Side-chain edits in a nanobody against nucleoid-associated protein EKD16_24655

The site on nucleoid-associated protein EKD16_24655, from Actinomycetes, poses a problem of mixed chemistry. It is largely helical, with adjoining strand and loop residues, and it sets charged and polar groups close beside nonpolar ones. A binder that covers such a surface displaces water from all of them and has to offer suitable partners in return.

Target sequence: MNSGGGMDMQALLQQAQQMQQQLMEAQQQLDEAKVEGTSGGGLVKVTVNGRGSVEEINIDSQAIDTDDAEETAQTVADMVLAAIRDAESSVEELQQEKMGPLAEGLGGGMPGGGMPGLPGF

Starting nanobody (VHH) sequence: EVQLLESGGGEVQPGGSLRLSCAASGFTVSKSIMSWYRQAPGKQREWVSTILRSGRTRYAESVKGRFTISRDNAKNTLYLQMSSLRAEDTAVYYCAKMHPVGETPPGGGGYYWGQGTLVTVKP

Modelled complex:
Amino acid sequence: MNSGGGMDMQALLQQAQQMQQQLMEAQQQLDEAKVEGTSGGGLVKVTVNGRGSVEEINIDSQAIDTDDAEETAQTVADMVLAAIRDAESSVEELQQEKMGPLAEGLGGGMPGGGMPGLPGF
Amino acid sequence: EVQLLESGGGEVQPGGSLRLSCAASGFTVSKSIMSWYRQAPGKQREWVSTILRSGRTRYAESVKGRFTISRDNAKNTLYLQMSSLRAEDTAVYYCAKMHPVGETPPGGGGYYWGQGTLVTVKP
Repeated sequence: MNSGGGMDMQALLQQAQQMQQQLMEAQQQLDEAKVEGTSGGGLVKVTVNGRGSVEEINIDSQAIDTDDAEETAQTVADMVLAAIRDAESSVEELQQEKMGPLAEGLGGGMPGGGMPGLPGF
Repeated sequence: EVQLLESGGGEVQPGGSLRLSCAASGFTVSKSIMSWYRQAPGKQREWVSTILRSGRTRYAESVKGRFTISRDNAKNTLYLQMSSLRAEDTAVYYCAKMHPVGETPPGGGGYYWGQGTLVTVKP
């Protein structure tokens, strides 16, 4: 009742411990998540985890033109990059879903809106 | 500067046809990977069709046999001929150009996008 302007030390420490646990759990969920990006109507598919690390690239043989190696190389490179960028958009959405509530909880007491050092913030 | 301007949308009865156009400037359509996407209200943008630099075409299963992507290189224009239209084809249709390696996309993503053209298939 008489704590109108401050927090006692024990409540602050408990809140910090709960926050740390929630952050670790959210990061574990991101590490385990798989997100797929595609391009060329599925000719290239890229699998990215929730932290943005590329784990797999699949290129359909239909993207290959055996009569024009230079054109094929350029086309495949363009499609791989587009698939990665597609996946990045989905990763950003996933990160906001998992980390957004935590960042809002921290941002309520911190200027700047984000937590330094968190991936994707 | 890359610009894409879609046109040809409108209202149509089920079973009807429309042809969408995408006038392009700032690049050559025949040297680019070009696509159509669509977005129905409340849904994610979905891929419809792609034409590769070689001229090879691909289609989503939901439109295969009903839609035809093409281009007119002299007019630097991409087309989508839609036939046998259904209520589920109602959406805003977007023309898209894939970013080549070495370009920095404004605002991110893998494509340059047009502003879209609305297709409504009335029940």

Residues are numbered sequentially along each chain, without an antibody numbering scheme. Every structure and every effect on binding described here comes from computation, and none from experiment. Each design is compared with the baseline, the best design up to that point.

In the starting model, the binder's CDR3 lies along a target helix, with M98 against target D78, M79 and A82, and V101 against target A77, D78 and L81. From CDR2, R53 reaches target E71, T75 and D78, while R56 and R58 meet target Q62 and L43, respectively. Framework residue W47 rests on target G41. All edits are to the binder.

Should M98L be made in CDR3, recognition of the target is predicted to continue essentially unaltered. Leucine covers target D78, M79 and A82 just as methionine does, which suggests that either nonpolar side chain can fill this space. Elsewhere, binder R56 gains a hydrogen bond to the backbone of target I64, and binder P105 loses contact with target R85. The starting design remains the baseline.

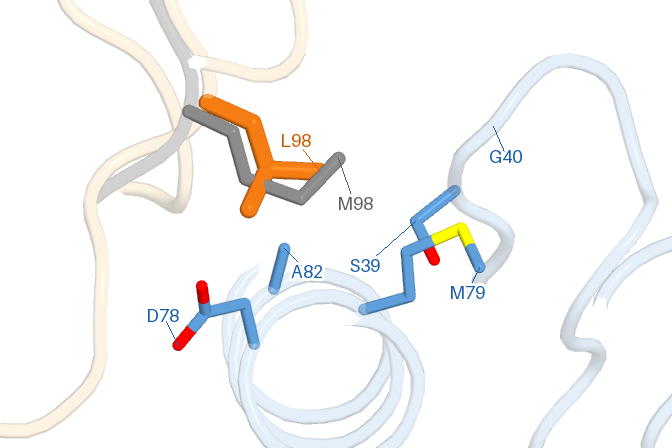
M98L is shown with target S39, G40, D78, M79 and A82, with the old side chain in gray, the new one in orange and target residues in blue. Only one of the repeated predictions is pictured each time, with dashes for its possible hydrogen bonds; the text counts only contacts that most of the models share.

The predicted change in binding for R53H, in CDR2, is a decrease. Arginine forms salt bridges with target E71 and D78 and a hydrogen bond to target T75. Histidine is shorter and mostly uncharged, so it probably cannot serve these acidic partners as well, although the variant has no reliable model to confirm this. The edit is dropped.

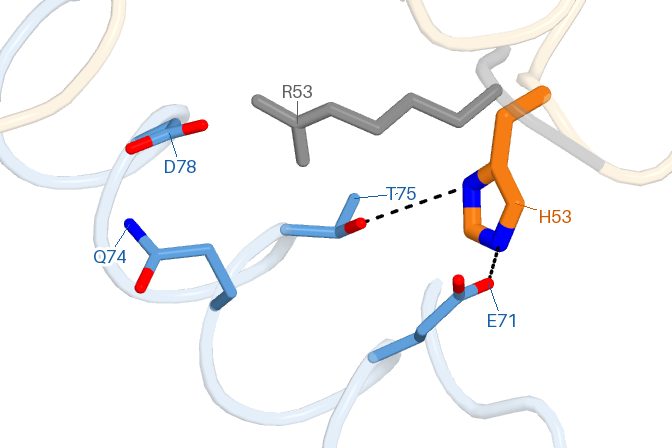
R53H is shown with target E71, Q74, T75 and D78.

In our computational screen, the CDR3 edit E103Y is predicted to weaken binding. The glutamate hydrogen-bonds to target R85 through its backbone, which tyrosine could in principle also do. The variant cannot be placed with confidence, and the contacts leave the loss unexplained. The binder keeps E103.

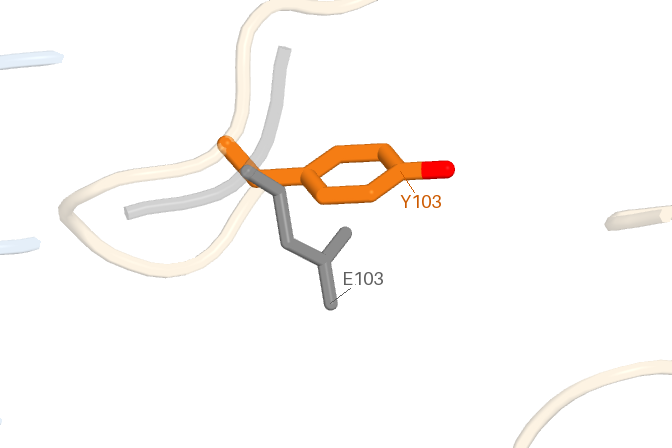
E103Y is shown with no target residue near enough to be drawn.

Should G110W be made in CDR3, recognition is expected to deteriorate sharply. The glycine only grazes target A82 and R85, and the position of the tryptophan is uncertain. A plausible reading is that the gap beside the target helix is too narrow for an indole ring. The baseline is unchanged.

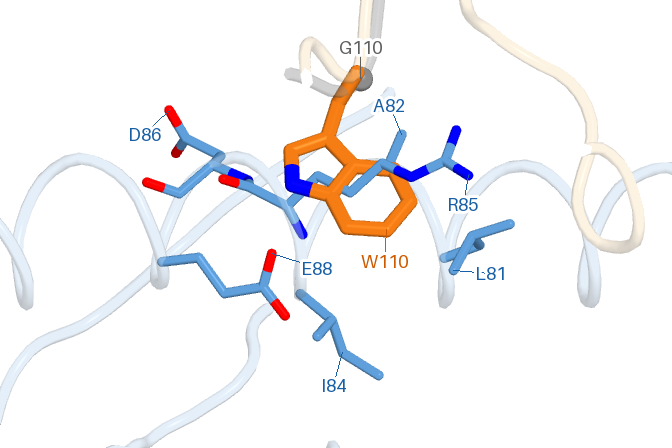
G110W is laid onto the baseline pose, near target L81, A82, R85 and D86.

For I33T, in CDR1, the computed change in binding is a decrease. Isoleucine sits at the edge of contact with target T75, D78 and M79, and no dependable pose emerges for threonine. Threonine keeps the branched shape but is smaller and carries a hydroxyl, so nonpolar bulk may matter here more than the light contact implies. The binder retains I33.

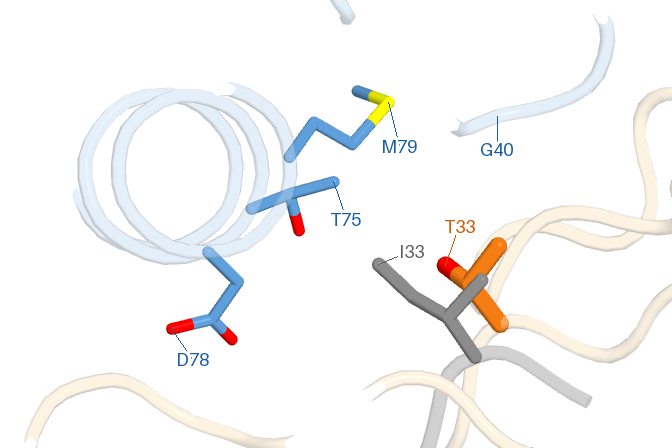
I33T is shown with target G40, T75, D78 and M79.

In our screen, I33R together with R53Y is predicted to weaken binding greatly. The pair puts a long, charged side chain where isoleucine skirts target T75, D78 and M79, and it removes the arginine that pairs with target E71 and D78. Neither new residue is reliably placed, and the loss cannot be divided between them. Both edits are discarded.

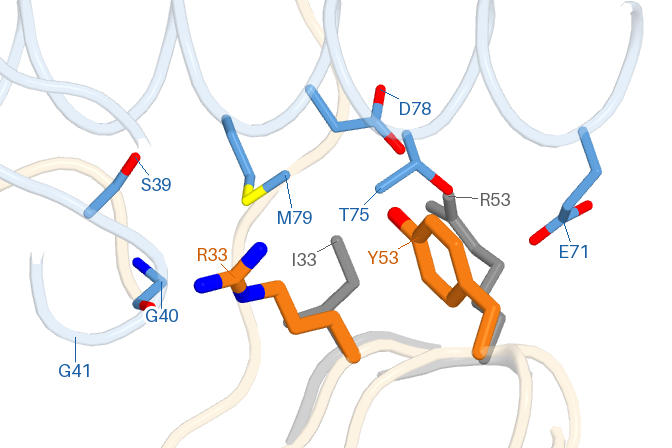
I33R and R53Y are laid onto the baseline pose, near target G40, E71, T75, D78 and M79.

Should L52T in CDR2 and G110E in CDR3 be made together, recognition is predicted to deteriorate. In the baseline, the leucine lightly touches target L43 and the glycine lies just within reach of target A82 and R85. The variant's pose is unresolved. Lost nonpolar surface at binder position 52 or added bulk and charge at 110 could be responsible, and neither edit is kept.

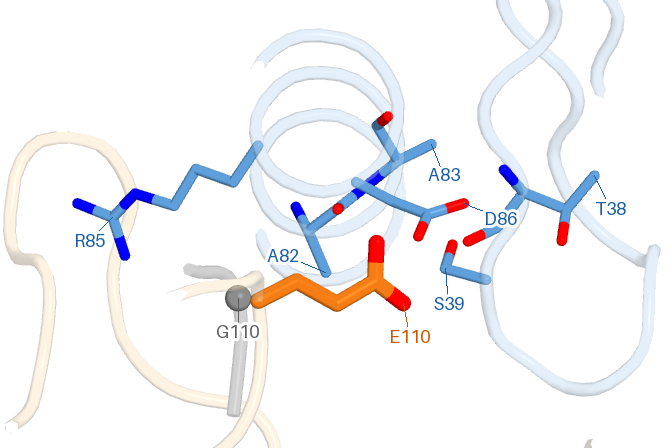
G110E is laid onto the baseline pose, near target S39, A82, R85 and D86.

The predicted change in binding for G110S is an increase. Serine settles against target A82, which glycine hardly reaches. The neighbouring contacts rearrange: the backbone of binder G109 now hydrogen-bonds to target R85, while binder E103 and P105 let go of it. Binder R56 also gains a hydrogen bond to the backbone of target I64. Taken with the tryptophan and glutamate designs, this suggests room for a small side chain and little more. G110S enters the baseline.

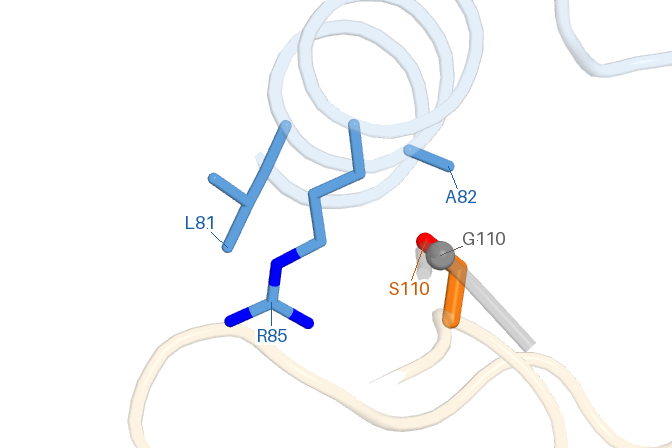
G110S is shown with target L81, A82 and R85.

In our screen, R58F with M98L is predicted to leave binding about the same. In the current baseline, binder R58 lies against target L43 and hydrogen-bonds to target Q62 and the backbone of target G40 and G41. Phenylalanine gives up those bonds and rests on target L43 and Q62, while leucine again preserves the contacts of methionine. Among other shifts, binder W47 gains contact with target G40 and binder L52 loses target L43. Gains and losses may roughly cancel, and the pair is not carried forward.

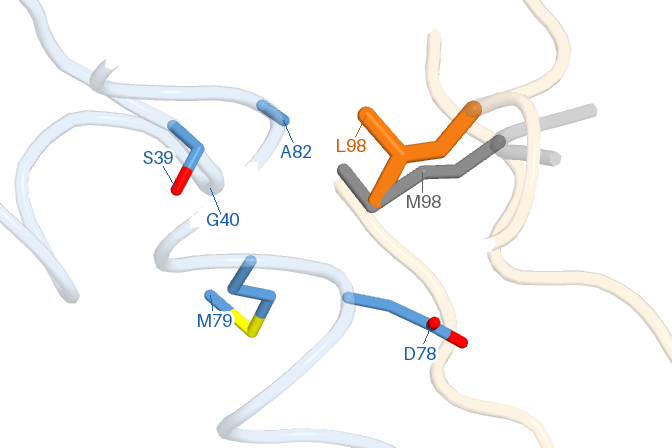
M98L is shown with target S39, G40, D78, M79 and A82.

Should the CDR2 edits R56L and R58K be made together, recognition is expected to improve. At binder position 56, hydrogen bonds to the backbone of target Q62 and I64 give way to leucine packing against Q62. At position 58, lysine keeps the contact with target L43 but none of the arginine's hydrogen bonds. Binder L52, R53 and S54 gain contacts with target M79, Q74 and D65, respectively. A closer fit across the loop may outweigh the lost bonds, though neither edit can be credited alone. Both join G110S in the baseline.

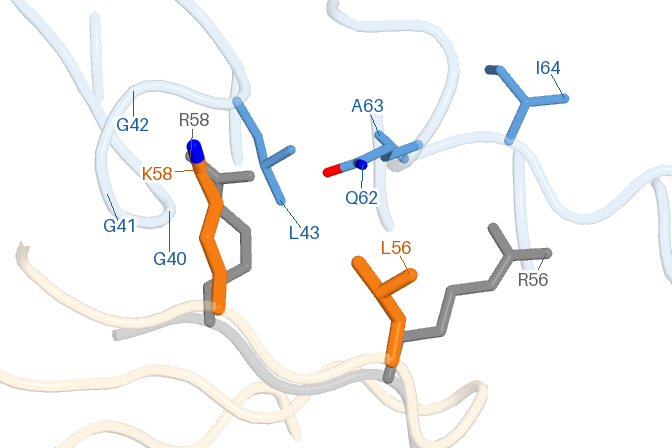
R56L and R58K are shown with target G40, G41, L43, Q62 and I64.

For I33N, the computed change in binding is a large decrease. Isoleucine now sits against target T75, whereas asparagine only brushes target T75 and D78. Binder R53 also loses its hydrogen bond to target T75 and trades its salt bridge with target D78 for one with E71, and binder S54 parts from target D65. As with threonine, a polar replacement fares poorly, perhaps because isoleucine both covers the helix and helps position the nearby arginine. The edit is dropped.

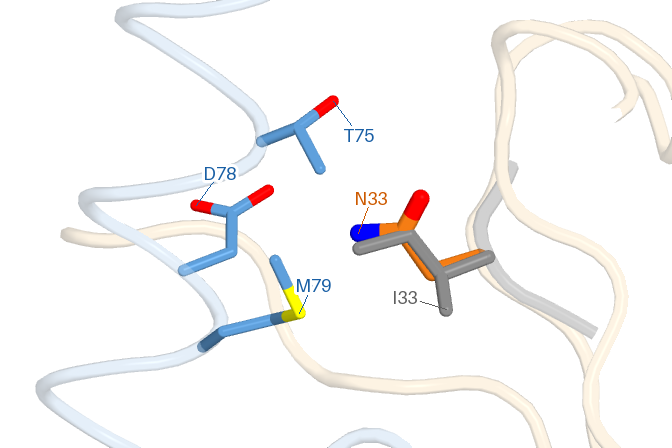
I33N is shown with target T75, D78 and M79.

In our screen, the CDR3 edit H99A is predicted to strengthen binding. Histidine hydrogen-bonds to target R85, while alanine makes only marginal contact with target D78, so the contacts do not explain the gain. A small side chain may simply be easier for the loop to accommodate. H99A is added to the baseline.

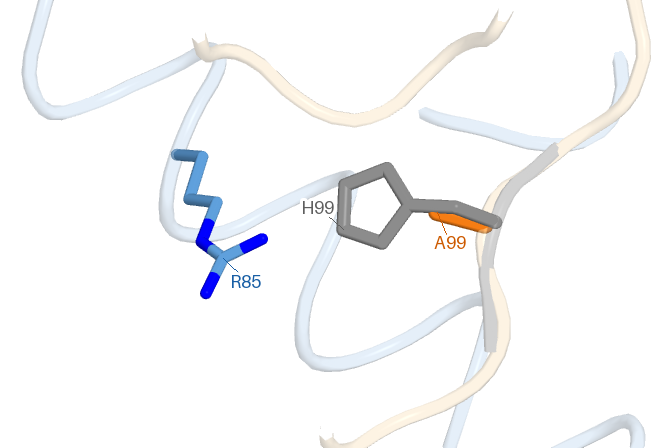
H99A is shown with target R85.

Should M98L be made on this baseline, recognition is again predicted to stay much as it is. Leucine meets the same target residues, D78, M79 and A82, and binder K58 picks up a hydrogen bond to the backbone of target G41 without evident benefit. Methionine and leucine appear interchangeable here, and methionine stays.

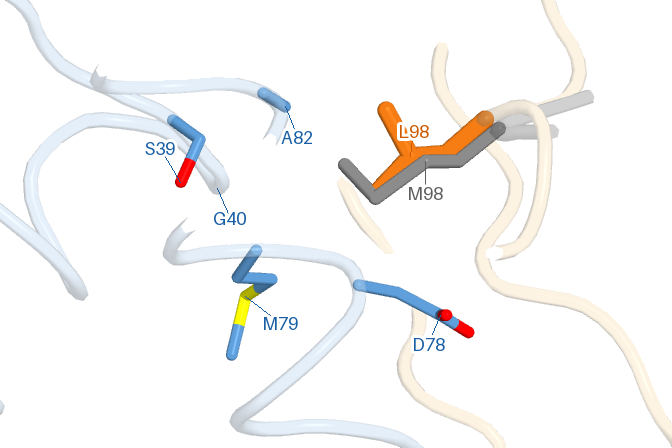
M98L is shown beside target S39, G40, D78, M79 and A82.

The predicted change in binding for R53S is a decrease. Arginine lies along target E71, hydrogen-bonds to target T75 and forms a salt bridge with target D78. Serine touches and hydrogen-bonds to E71 alone, and binder L52 loses its contact with target M79. Together with the histidine result, this points to a need for both length and positive charge. The binder keeps R53.

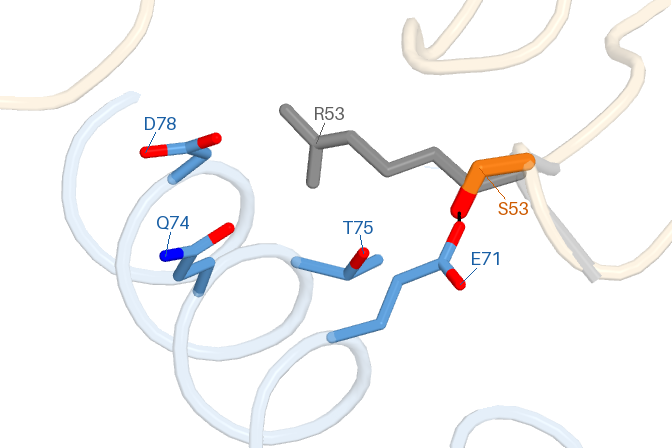
R53S is shown with target E71, Q74, T75 and D78.

In our screen, K58H with V101S is predicted to weaken binding. Histidine keeps the contact with target L43 and adds packing and a hydrogen bond to target Q62, which binder L56 no longer touches. In CDR3, serine retains the backbone hydrogen bond to target D78 and adds one from its side chain, but loses valine's packing against target A77, D78 and L81. That lost nonpolar cover is a plausible cause, although the paired edits cannot be separated. Neither is kept.

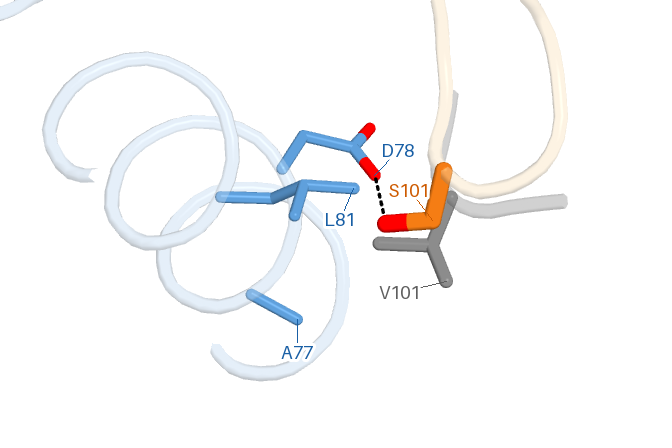
V101S is shown with target A77, D78 and L81.

Should A99R be made, recognition is expected to deteriorate. Arginine, like alanine, scarcely reaches target D78 and forms no salt bridge with it, so the contacts offer no explanation. With histidine also ranking below alanine, the position seems to prefer a small residue. The binder retains A99.

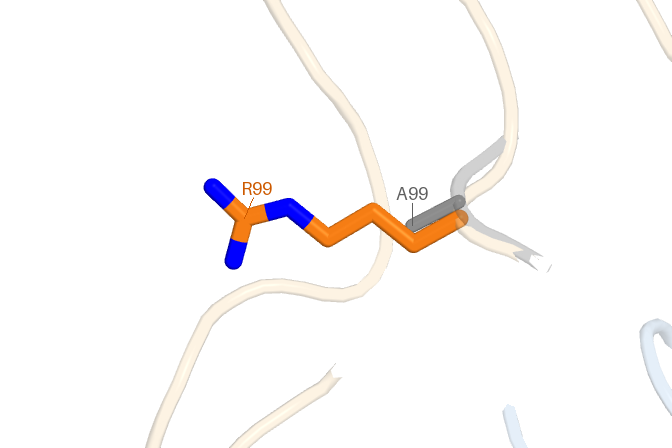
A99R is shown with no target residue close enough to be drawn.

The best design overall carries R56L, R58K, H99A and G110S. Its predicted binding is far better than that of the starting design, and its interface is modelled with moderate confidence.

Final sequence: EVQLLESGGGEVQPGGSLRLSCAASGFTVSKSIMSWYRQAPGKQREWVSTILRSGLTKYAESVKGRFTISRDNAKNTLYLQMSSLRAEDTAVYYCAKMAPVGETPPGGGSYYWGQGTLVTVKP

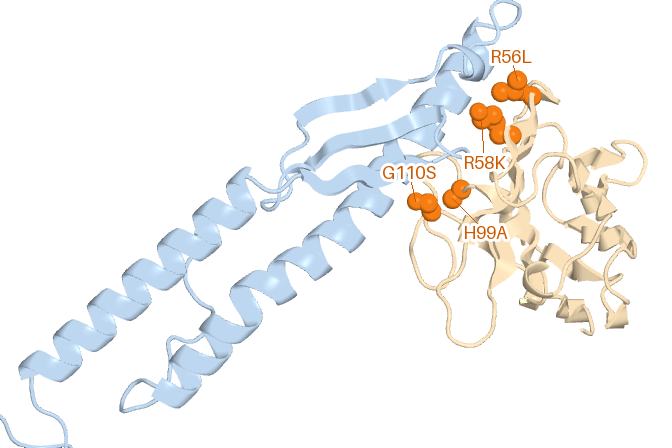
The whole final complex is shown with the target in pale blue, the binder in pale orange and the side chains that differ from the start as orange spheres.

The predictions favor a binder that covers the target helix around T75 to A82 with nonpolar side chains and supplies a charged partner for target D78. On the binder, this means isoleucine at 33, methionine or leucine at 98, probably valine at 101, and a long, positive arginine at 53. Small residues are favored elsewhere in CDR3: alanine at 99, and serine at 110 against target A82, where the adjacent G109 backbone engages target R85. In CDR2, leucine at 56 and lysine at 58 are favored as a pair against target Q62 and L43, alongside binder L52 on target L43 and M79 and framework W47 on target G41.

The predictions disfavor polar residues at binder position 33, shorter uncharged ones at 53, bulk at 99 or 110, and tyrosine at 103. They also caution against judging an edit by its hydrogen bonds alone, since some designs that give them up rank higher and some that add them rank no better or worse.